Mutating a minibinder against a bacterial radical SAM protein

The target is a bacterial Elp3/MiaA/NifB-like radical SAM core domain-containing protein, or possibly one domain of it.

Target sequence: MSDMVRYSKVTAKNQREIVLLKGRPCVWGRCAFCDYTLDNGEDEAAMVEFNRNVLRQITGEFGVLEVINSGSVFELPTQTLAELREIVQDKGIKKLFFEVYWCYRERLSEIEDYFQIPIIFKNGVETFDDDFRNRVLKKGTVFSGPEEVAQYFKSICLMVGIQGQSKEMIDRDMEYLQKYFEYGCVNMYVNNTTKIKEDPQLAAWFREKYAYLEADPKIEVLWNNTDFGVGEVLS

Starting minibinder: VTFPTVNQAIALARSFGMTVDKDDEELNLVTPSGDWTARGWIFPNEDDPDLDNVVFLIKHVETGEKGKSRHTLDQLRARFAEITR

This is the structural model for those sequences.
Amino acid sequence: MSDMVRYSKVTAKNQREIVLLKGRPCVWGRCAFCDYTLDNGEDEAAMVEFNRNVLRQITGEFGVLEVINSGSVFELPTQTLAELREIVQDKGIKKLFFEVYWCYRERLSEIEDYFQIPIIFKNGVETFDDDFRNRVLKKGTVFSGPEEVAQYFKSICLMVGIQGQSKEMIDRDMEYLQKYFEYGCVNMYVNNTTKIKEDPQLAAWFREKYAYLEADPKIEVLWNNTDFGVGEVLS
Amino acid sequence: VTFPTVNQAIALARSFGMTVDKDDEELNLVTPSGDWTARGWIFPNEDDPDLDNVVFLIKHVETGEKGKSRHTLDQLRARFAEITR
Repeated sequence: MSDMVRYSKVTAKNQREIVLLKGRPCVWGRCAFCDYTLDNGEDEAAMVEFNRNVLRQITGEFGVLEVINSGSVFELPTQTLAELREIVQDKGIKKLFFEVYWCYRERLSEIEDYFQIPIIFKNGVETFDDDFRNRVLKKGTVFSGPEEVAQYFKSICLMVGIQGQSKEMIDRDMEYLQKYFEYGCVNMYVNNTTKIKEDPQLAAWFREKYAYLEADPKIEVLWNNTDFGVGEVLS
Repeated sequence: VTFPTVNQAIALARSFGMTVDKDDEELNLVTPSGDWTARGWIFPNEDDPDLDNVVFLIKHVETGEKGKSRHTLDQLRARFAEITR
């Protein structure tokens, strides 16, 4: 793998440090839009050593840390979690963000108990449209609606600007995000190595209609799907 | 979480008298009363390339009630028993 950016700071909204760690393969691993599977590994000792070097960059500057591993927190090595817990204590981290796939929703308390500080778990919903989420995106997730998701997750990620989405679908997703969730991330889809294609007209429509979200302190729109600054390949 | 295979889901659905309609992407079930549908999305089995798994959204036709999400074979069996009563 070429080098990727593994550490970044977000200063505009919800100021935090963000790290991209290596973990075991995502438990689902079948999403049609995901091409991060090559960043996952199975050599635990190698992953721990790699992650240790990334974790050293954490300063605690904002007291908030987001941990990303192209999967769920449950797929990180046990030793990486132990080292992270020490950093949380040593650097005065007061709040954590972790990604968690839907199937782990009943196990969040295990992570909360382990770290003993407030944690916001982020769920990749992508869309509340069941047909598009599962037939097109191959996400493999089923829930009754935003109320059920909100029982477990205070933060969700939505994807916007994909061929086959409709304005009505996106408007409903945005309504649900704003009504039921404390935090949100809206990813403007850009073409990658997968067969899922962007819809530039839909992206332009979204940018015009939802420009006001720049003033919303709890919703981040990733206009280029890499705006957090981690995961970019260094040349 | 262990999802049922397509074959397990079909056998289960038939044991409750449900209508079974399948194509390459979806497994669609209807209770004998017609009051409930189970729309299943088919995906490859993780361990055996000759098998497929399925995950269902179960919904009441008239009210739109979806209930609590369920996706293991045992959870589906319990739910199918409820909606075919």

All structures and binding outcomes here are computed predictions, and none has been measured.

1. Is predicted binding gained or reduced with methionine in place of the binder's Lys66? Result: Reduced, by a wide margin. In the starting design this loop lysine forms a salt bridge with the target's Asp130 and lies against its Ser144. The mutant has no reliable bound structure. Methionine is similar in length but uncharged, which suggests that the positive charge matters here. The starting design stays.

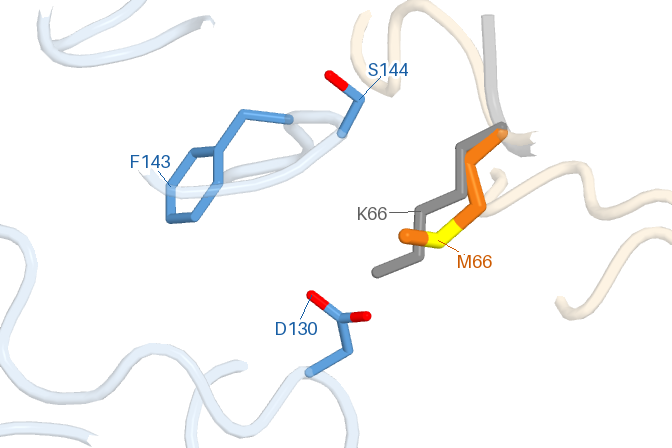
Methionine (orange) in place of Lys66 (gray), overlaid on the earlier pose, with the target's Asp130, Phe143 and Ser144 (blue). The close-ups each come from a single predicted structure, whose polar contacts are dashed; the text follows the consensus of the predictions, so the two can differ.

2. How do methionine in place of Val1 and glutamate in place of Phe43 rate for predicted affinity: positive, negative or null? Result: Strongly negative, most likely. Val1, in a loop, only grazes the target's Cys103, while Phe43, on strand 3, rests against the target's Trp28 and Arg30. The mutant cannot be placed with confidence. Trading that aromatic ring for a charge is the likelier cause, though neither mutation is tried alone. Both are dropped.

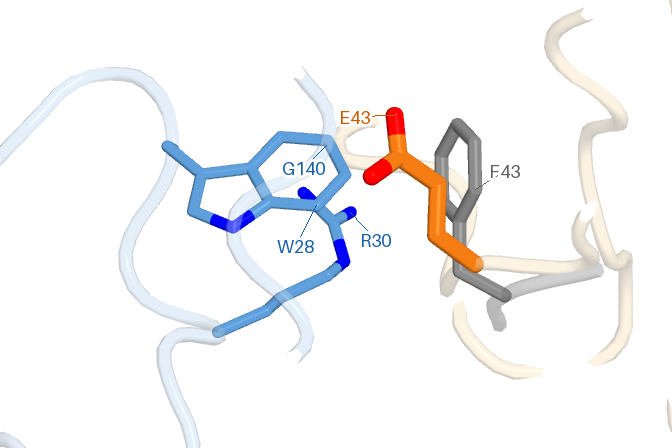
Glutamate in place of Phe43, overlaid on the earlier pose, with the target's Trp28, Arg30 and Gly140.

3. Are histidine in place of Glu46 and arginine in place of Lys68 harmful or helpful in the model? Result: Very harmful, apparently. These loop residues only brush the target, Glu46 at Arg30 and Lys68 at Glu148, yet no dependable complex emerges for the mutant. Such faint contacts do not explain the loss. Neither mutation is kept.

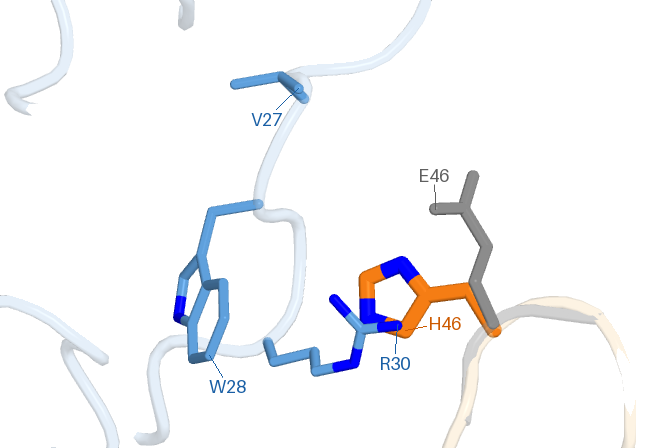
Histidine in place of Glu46, overlaid on the earlier pose, with the target's Val27, Trp28 and Arg30.

4. Is predicted binding gained or reduced with glutamate in place of Arg39 and methionine in place of Glu46? Result: Greatly reduced. Arg39, on strand 3, makes a salt bridge with Asp130's neighbour on the target, Asp131, while loop residue Glu46 hardly reaches the target's Arg30. The mutant's position is uncertain. Glutamate at 39 would set one acid against another, a plausible cause, but the second mutation may contribute. The starting design stays.

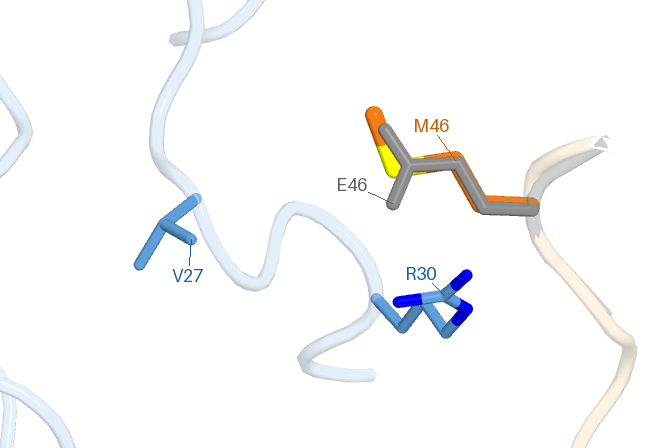
Methionine in place of Glu46, overlaid on the earlier pose, with the target's Val27 and Arg30.

5. How does lysine in place of Ser69 rate for predicted affinity? Result: Strongly negative, most likely. The small loop serine hydrogen-bonds to the target's Arg105 and sits against its Val142. With lysine, the model finds no convincing way to bind. A long, positive side chain may be both crowded here and repelled by the arginine. Serine stays.

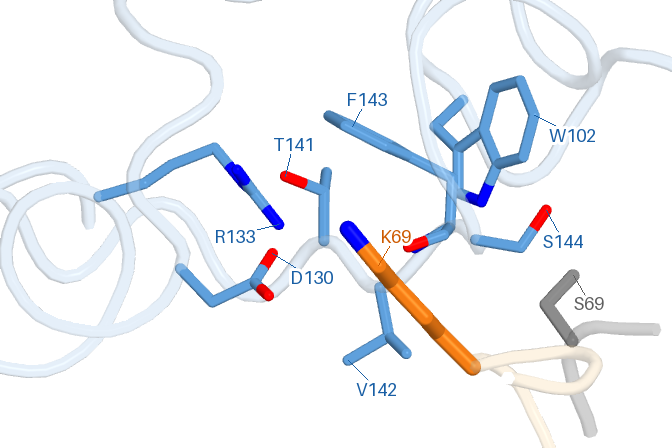
Lysine in place of Ser69, overlaid on the earlier pose, with target residues including Trp102, Asp130, Val142 and Phe143.

6. Is tyrosine in place of Phe43 harmful or helpful in the model? Result: Helpful, apparently. On strand 3, phenylalanine lies against the target's Trp28 and Arg30. Tyrosine keeps the Trp28 contact, reaches the target's Lys138 and Gly140, and hydrogen-bonds to its Asn134, including the backbone. The added hydroxyl probably anchors the ring. The target's Arg30 also changes partners, losing a hydrogen bond to the backbone of the binder's Pro44 and gaining one to the binder's Asn53. This mutant becomes the best design so far.

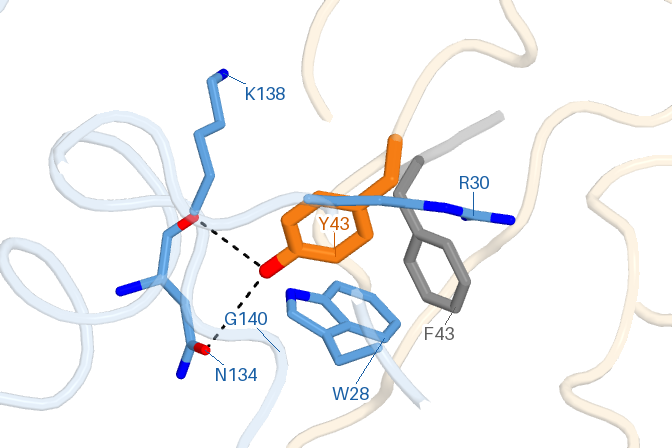
Tyrosine in place of Phe43, with the target's Trp28, Arg30, Asn134, Lys138 and Gly140.

7. Is predicted binding gained or reduced with arginine in place of Lys66 and tyrosine in place of His71? Result: Reduced. Both positions are in loops. Arginine preserves the salt bridge to the target's Asp130 and the contact with its Ser144, and adds a hydrogen bond to the backbone of its Phe143. His71 hydrogen-bonds to the target's Arg105, whereas tyrosine merely leans on it. That lost bond may be the cost, but the two effects cannot be separated. Neither mutation is kept.

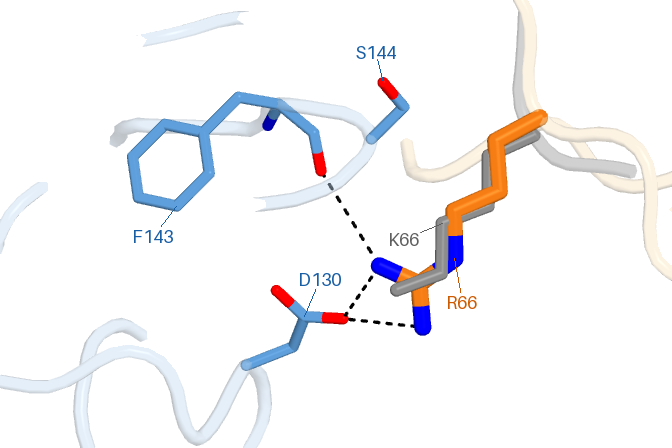
Arginine in place of Lys66, with the target's Asp130, Phe143 and Ser144.

8. How does aspartate in place of Gly67 rate for predicted affinity? Result: Strongly negative, most likely. This loop glycine has only glancing contact with the target's Ser144 and Glu148, and the mutant yields no trustworthy complex. The loop may need glycine's backbone freedom, or the new acid may be repelled by Glu148; the contacts do not settle it. Glycine stays.

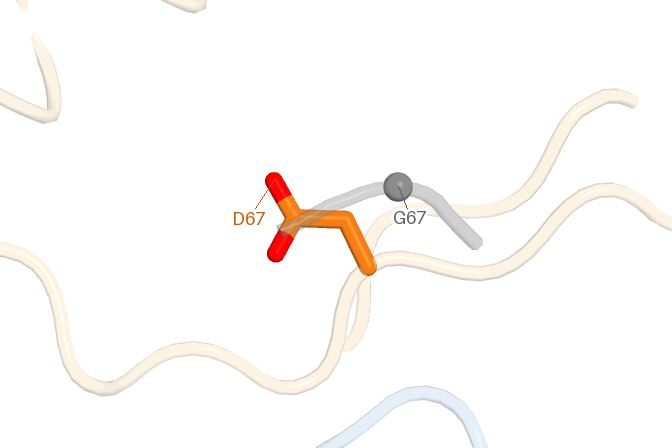
Aspartate in place of Gly67, overlaid on the earlier pose, with no target residue near enough to show.

9. Are asparagine in place of Glu25 and valine in place of Phe56 harmful or helpful in the model? Result: Very harmful, apparently. Glu25, in a loop, skims the target's Arg135, and Phe56, on strand 4, skims its Val142. The mutant has no reliable placement, which these marginal contacts do not account for. Shrinking Phe56 might disturb the binder's own fold. Both mutations are dropped.

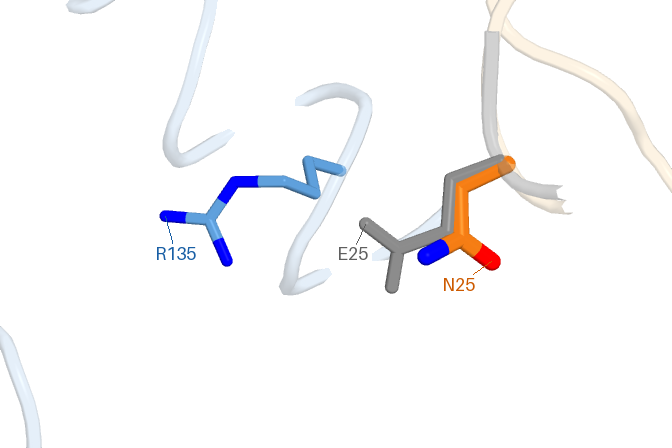
Asparagine in place of Glu25, overlaid on the earlier pose, with the target's Arg135.

10. Is predicted binding gained or reduced with lysine in place of Arg39 and methionine in place of Lys68? Result: Gained. On strand 3, Arg39 pairs with the target's Asp131 but also lies near the like charge of the target's Arg135. Lysine keeps the salt bridge without that close approach, which may relieve repulsion. At loop position 68, lysine brushes the target's Glu148, and methionine touches Glu106, Glu148 and Tyr152 just as lightly. The credit belongs to the pair, and both enter the best design so far.

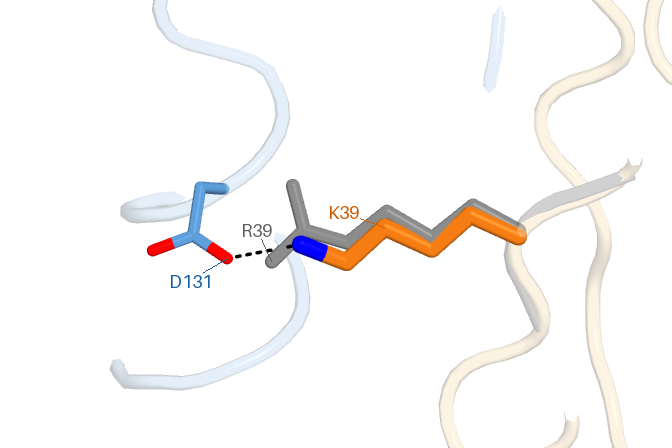
Lysine in place of Arg39, with the target's Asp131.

11. How do leucine in place of Met68 and isoleucine in place of Ser69 rate for predicted affinity? Result: Strongly negative, most likely. In this loop, leucine loses methionine's light hold on the target. Ser69 now rests on the target's Trp102 and bonds through its own backbone to the target's Arg105. Isoleucine gives up both for the target's Val142 and Phe143, and the binder's His71 also leaves Trp102. Bulk at 69 may displace the loop, as the lysine mutant also suggests, though Leu68 could share the blame. Neither is kept.

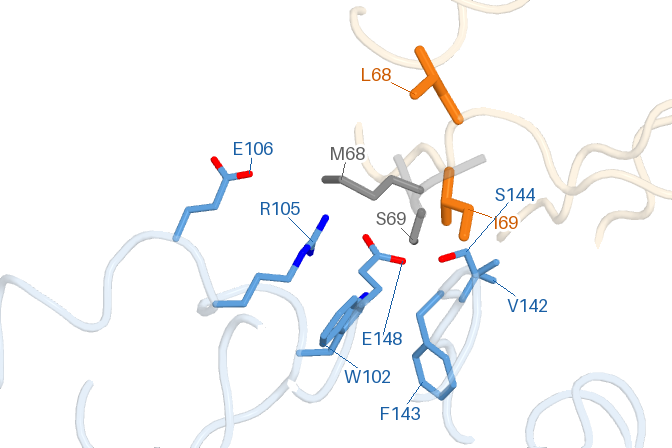
Leucine in place of Met68 and isoleucine in place of Ser69, with target residues including Trp102, Arg105, Val142, Phe143 and Glu148.

12. Are leucine in place of Val55 and histidine in place of Leu57 harmful or helpful in the model? Result: Very harmful, apparently. These strand 4 residues make nonpolar contacts, Val55 with the target's Trp28 and Gly140, and Leu57 with its Asp130 and Val142. The mutant cannot be positioned reliably. Extra size at 55, a polar ring at 57, or both may spoil a snug fit. Valine and leucine stay where they are.

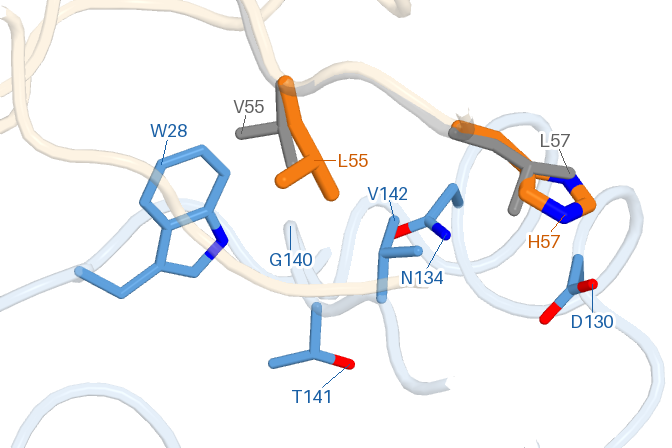
Leucine in place of Val55 and histidine in place of Leu57, overlaid on the earlier pose, with target residues including Trp28, Asp130, Gly140 and Val142.

13. Is predicted binding gained or reduced with isoleucine in place of Glu25 and phenylalanine in place of Tyr43? Result: Greatly reduced. Loop residue Glu25 scarcely meets the target's Arg135, while Tyr43 on strand 3 hydrogen-bonds to the target's Asn134. No credible complex appears for the mutant. Removing the hydroxyl probably hurts, but the starting design has a modelled complex with Phe43, so losing Glu25 may matter too. Both mutations are dropped.

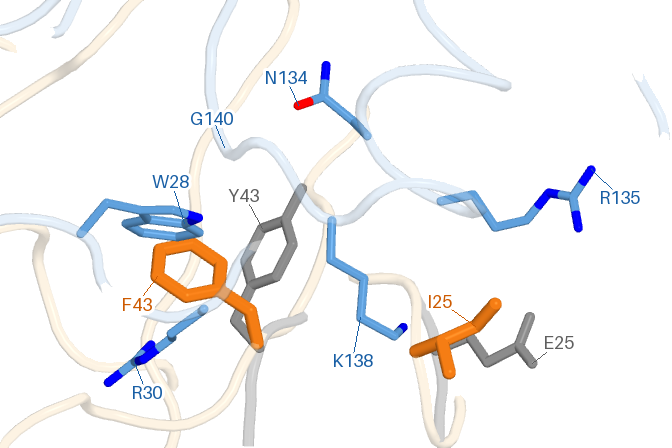
Isoleucine in place of Glu25 and phenylalanine in place of Tyr43, overlaid on the earlier pose, with target residues including Trp28, Asn134 and Arg135.

14. How do glycine in place of Ser69 and glutamate in place of His71 rate for predicted affinity? Result: Positive, most likely. Both original loop residues lie against the target's Trp102. Glycine gives up that contact but keeps the backbone hydrogen bond to the target's Arg105. Glutamate hydrogen-bonds to Trp102 and forms a salt bridge with Arg105. The new charge pair plausibly outweighs a hydrogen bond lost between the binder's Tyr43 and the target's Asn134, though neither mutation is isolated. Both join the best design so far.

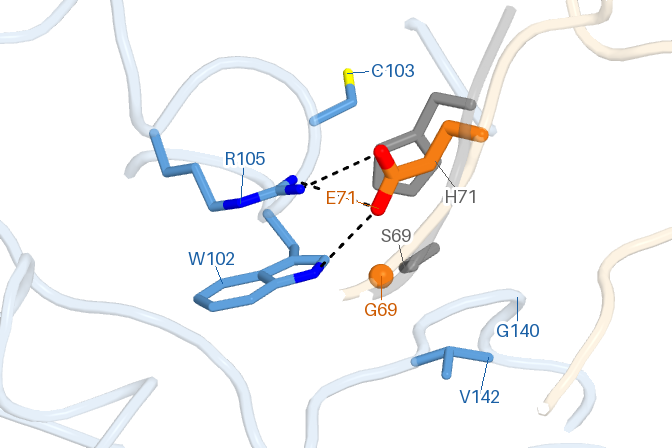
Glycine in place of Ser69 and glutamate in place of His71, with target residues including Trp102, Arg105 and Val142.

15. Is lysine in place of Met68 harmful or helpful in the model? Result: Helpful, apparently. By now this loop methionine rests on the target's Glu148, whereas the restored lysine only grazes the target's Ser144 and Glu148. The binder's Tyr43 also regains its lost hydrogen bond to the target's Asn134. A positive charge may suit the nearby acid even without a salt bridge. This hints that Lys39 drove the gain in mutant 10, although the loop has since changed. Lys68 is carried forward.

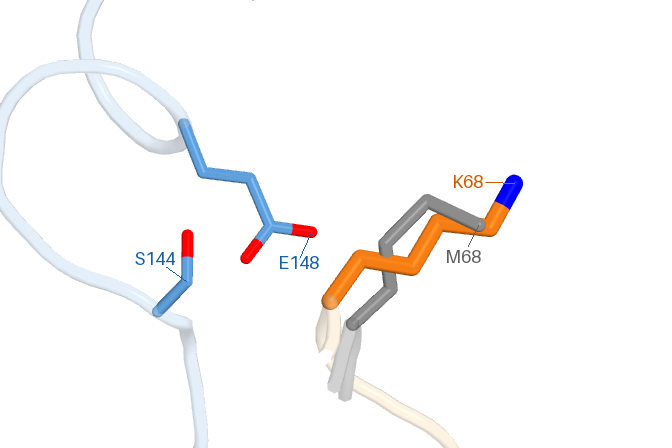
Lysine in place of Met68, with the target's Ser144 and Glu148.

16. Is predicted binding gained or reduced with tyrosine in place of Trp41 and aspartate in place of Asn45? Result: Neither; it is about the same. On strand 3, Trp41 spreads across the target's Asp130, Asp131, Asn134 and Arg135 and hydrogen-bonds to Asp131. Tyrosine keeps all of this except the Asp130 contact, so it seems a fair substitute. Loop position 45 loses its faint touch on the target's Arg30, and the binder's Tyr43 loses a hydrogen bond to Asn134, at no evident net cost. The best design so far stands.

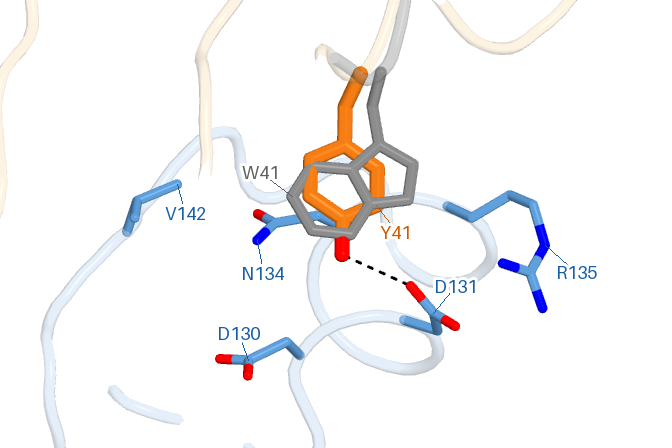
Tyrosine in place of Trp41, with the target's Asp130, Asp131, Asn134, Arg135 and Val142.

17. How do tyrosine in place of Trp41 and leucine in place of Asn53 rate for predicted affinity? Result: Null, most likely. Tyr41 again keeps the hydrogen bond to the target's Asp131 and leaves its Asp130. On strand 4, leucine still lies against the target's Arg30 but cannot make asparagine's hydrogen bond to it. The binder's Lys68 settles onto the target's Glu148, while its Tyr43 loses a bond to the target's Asn134. These changes may be small or may cancel. Neither mutation is adopted.

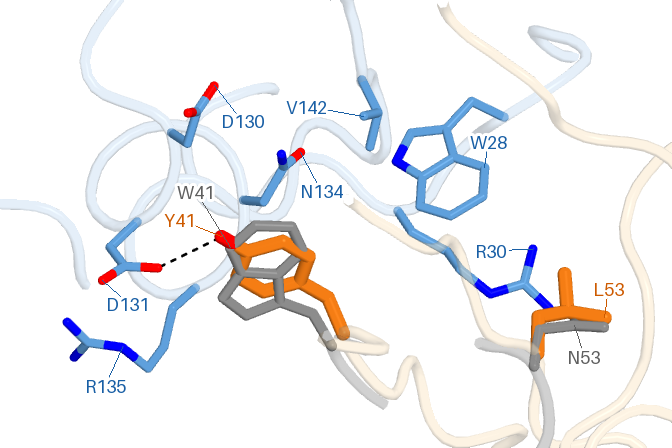
Tyrosine in place of Trp41 and leucine in place of Asn53, with target residues including Arg30, Asp131, Asn134 and Arg135.

18. Is tyrosine in place of Trp41, on its own, harmful or helpful in the model? Result: Neither, apparently. The smaller ring gives up the target's Asp130 and Arg135 but still covers Asp131 and Asn134 and hydrogen-bonds to Asp131. The binder's Lys68 again rests on the target's Glu148. An aromatic side chain that can donate a hydrogen bond seems sufficient here. Trp41 stays.

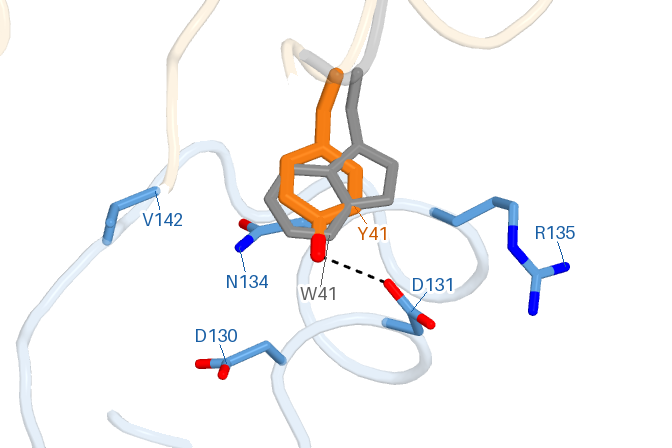
Tyrosine in place of Trp41, with the target's Asp130, Asp131, Asn134, Arg135 and Val142.

The best design overall is mutant 15, which differs from the start by Lys39, Tyr43, Gly69 and Glu71. It is predicted to bind far better than the starting design, and its interface is modelled with confidence.

Final sequence: VTFPTVNQAIALARSFGMTVDKDDEELNLVTPSGDWTAKGWIYPNEDDPDLDNVVFLIKHVETGEKGKGRETLDQLRARFAEITR

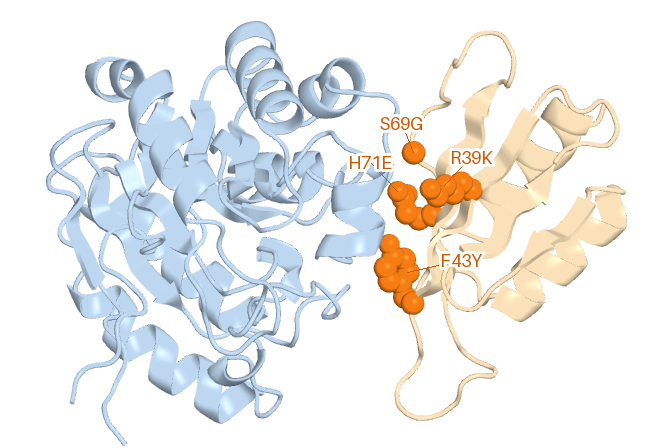
The final complex, with the target in pale blue, the binder in pale orange and the side chains that differ from the start as orange spheres.

Against this target, the predictions favor an aromatic and nonpolar centre on binder strands 3 and 4. Tyrosine at 43 lies on the target's Trp28 and hydrogen-bonds to its Asn134. Tryptophan and tyrosine serve about equally at 41, bonding to the target's Asp131. Val55 and Leu57 cover the target's Val142.

Around that centre, the predictions favor complementary charges: lysines at binder positions 39 and 66 for the target's Asp131 and Asp130, lysine over methionine at 68 near its Glu148, and glutamate at 71 for its Arg105 and Trp102. Position 69 appears to need a small residue whose backbone can reach Arg105.

The clearest things to avoid, each computed to be costly on its own, are methionine at 66, aspartate at 67 and lysine at 69. Paired mutations also warn, less firmly, against acids at 39 or 43, altering Val55 and Leu57, and replacing Glu25 or Glu46, slight as those glutamates' contacts are.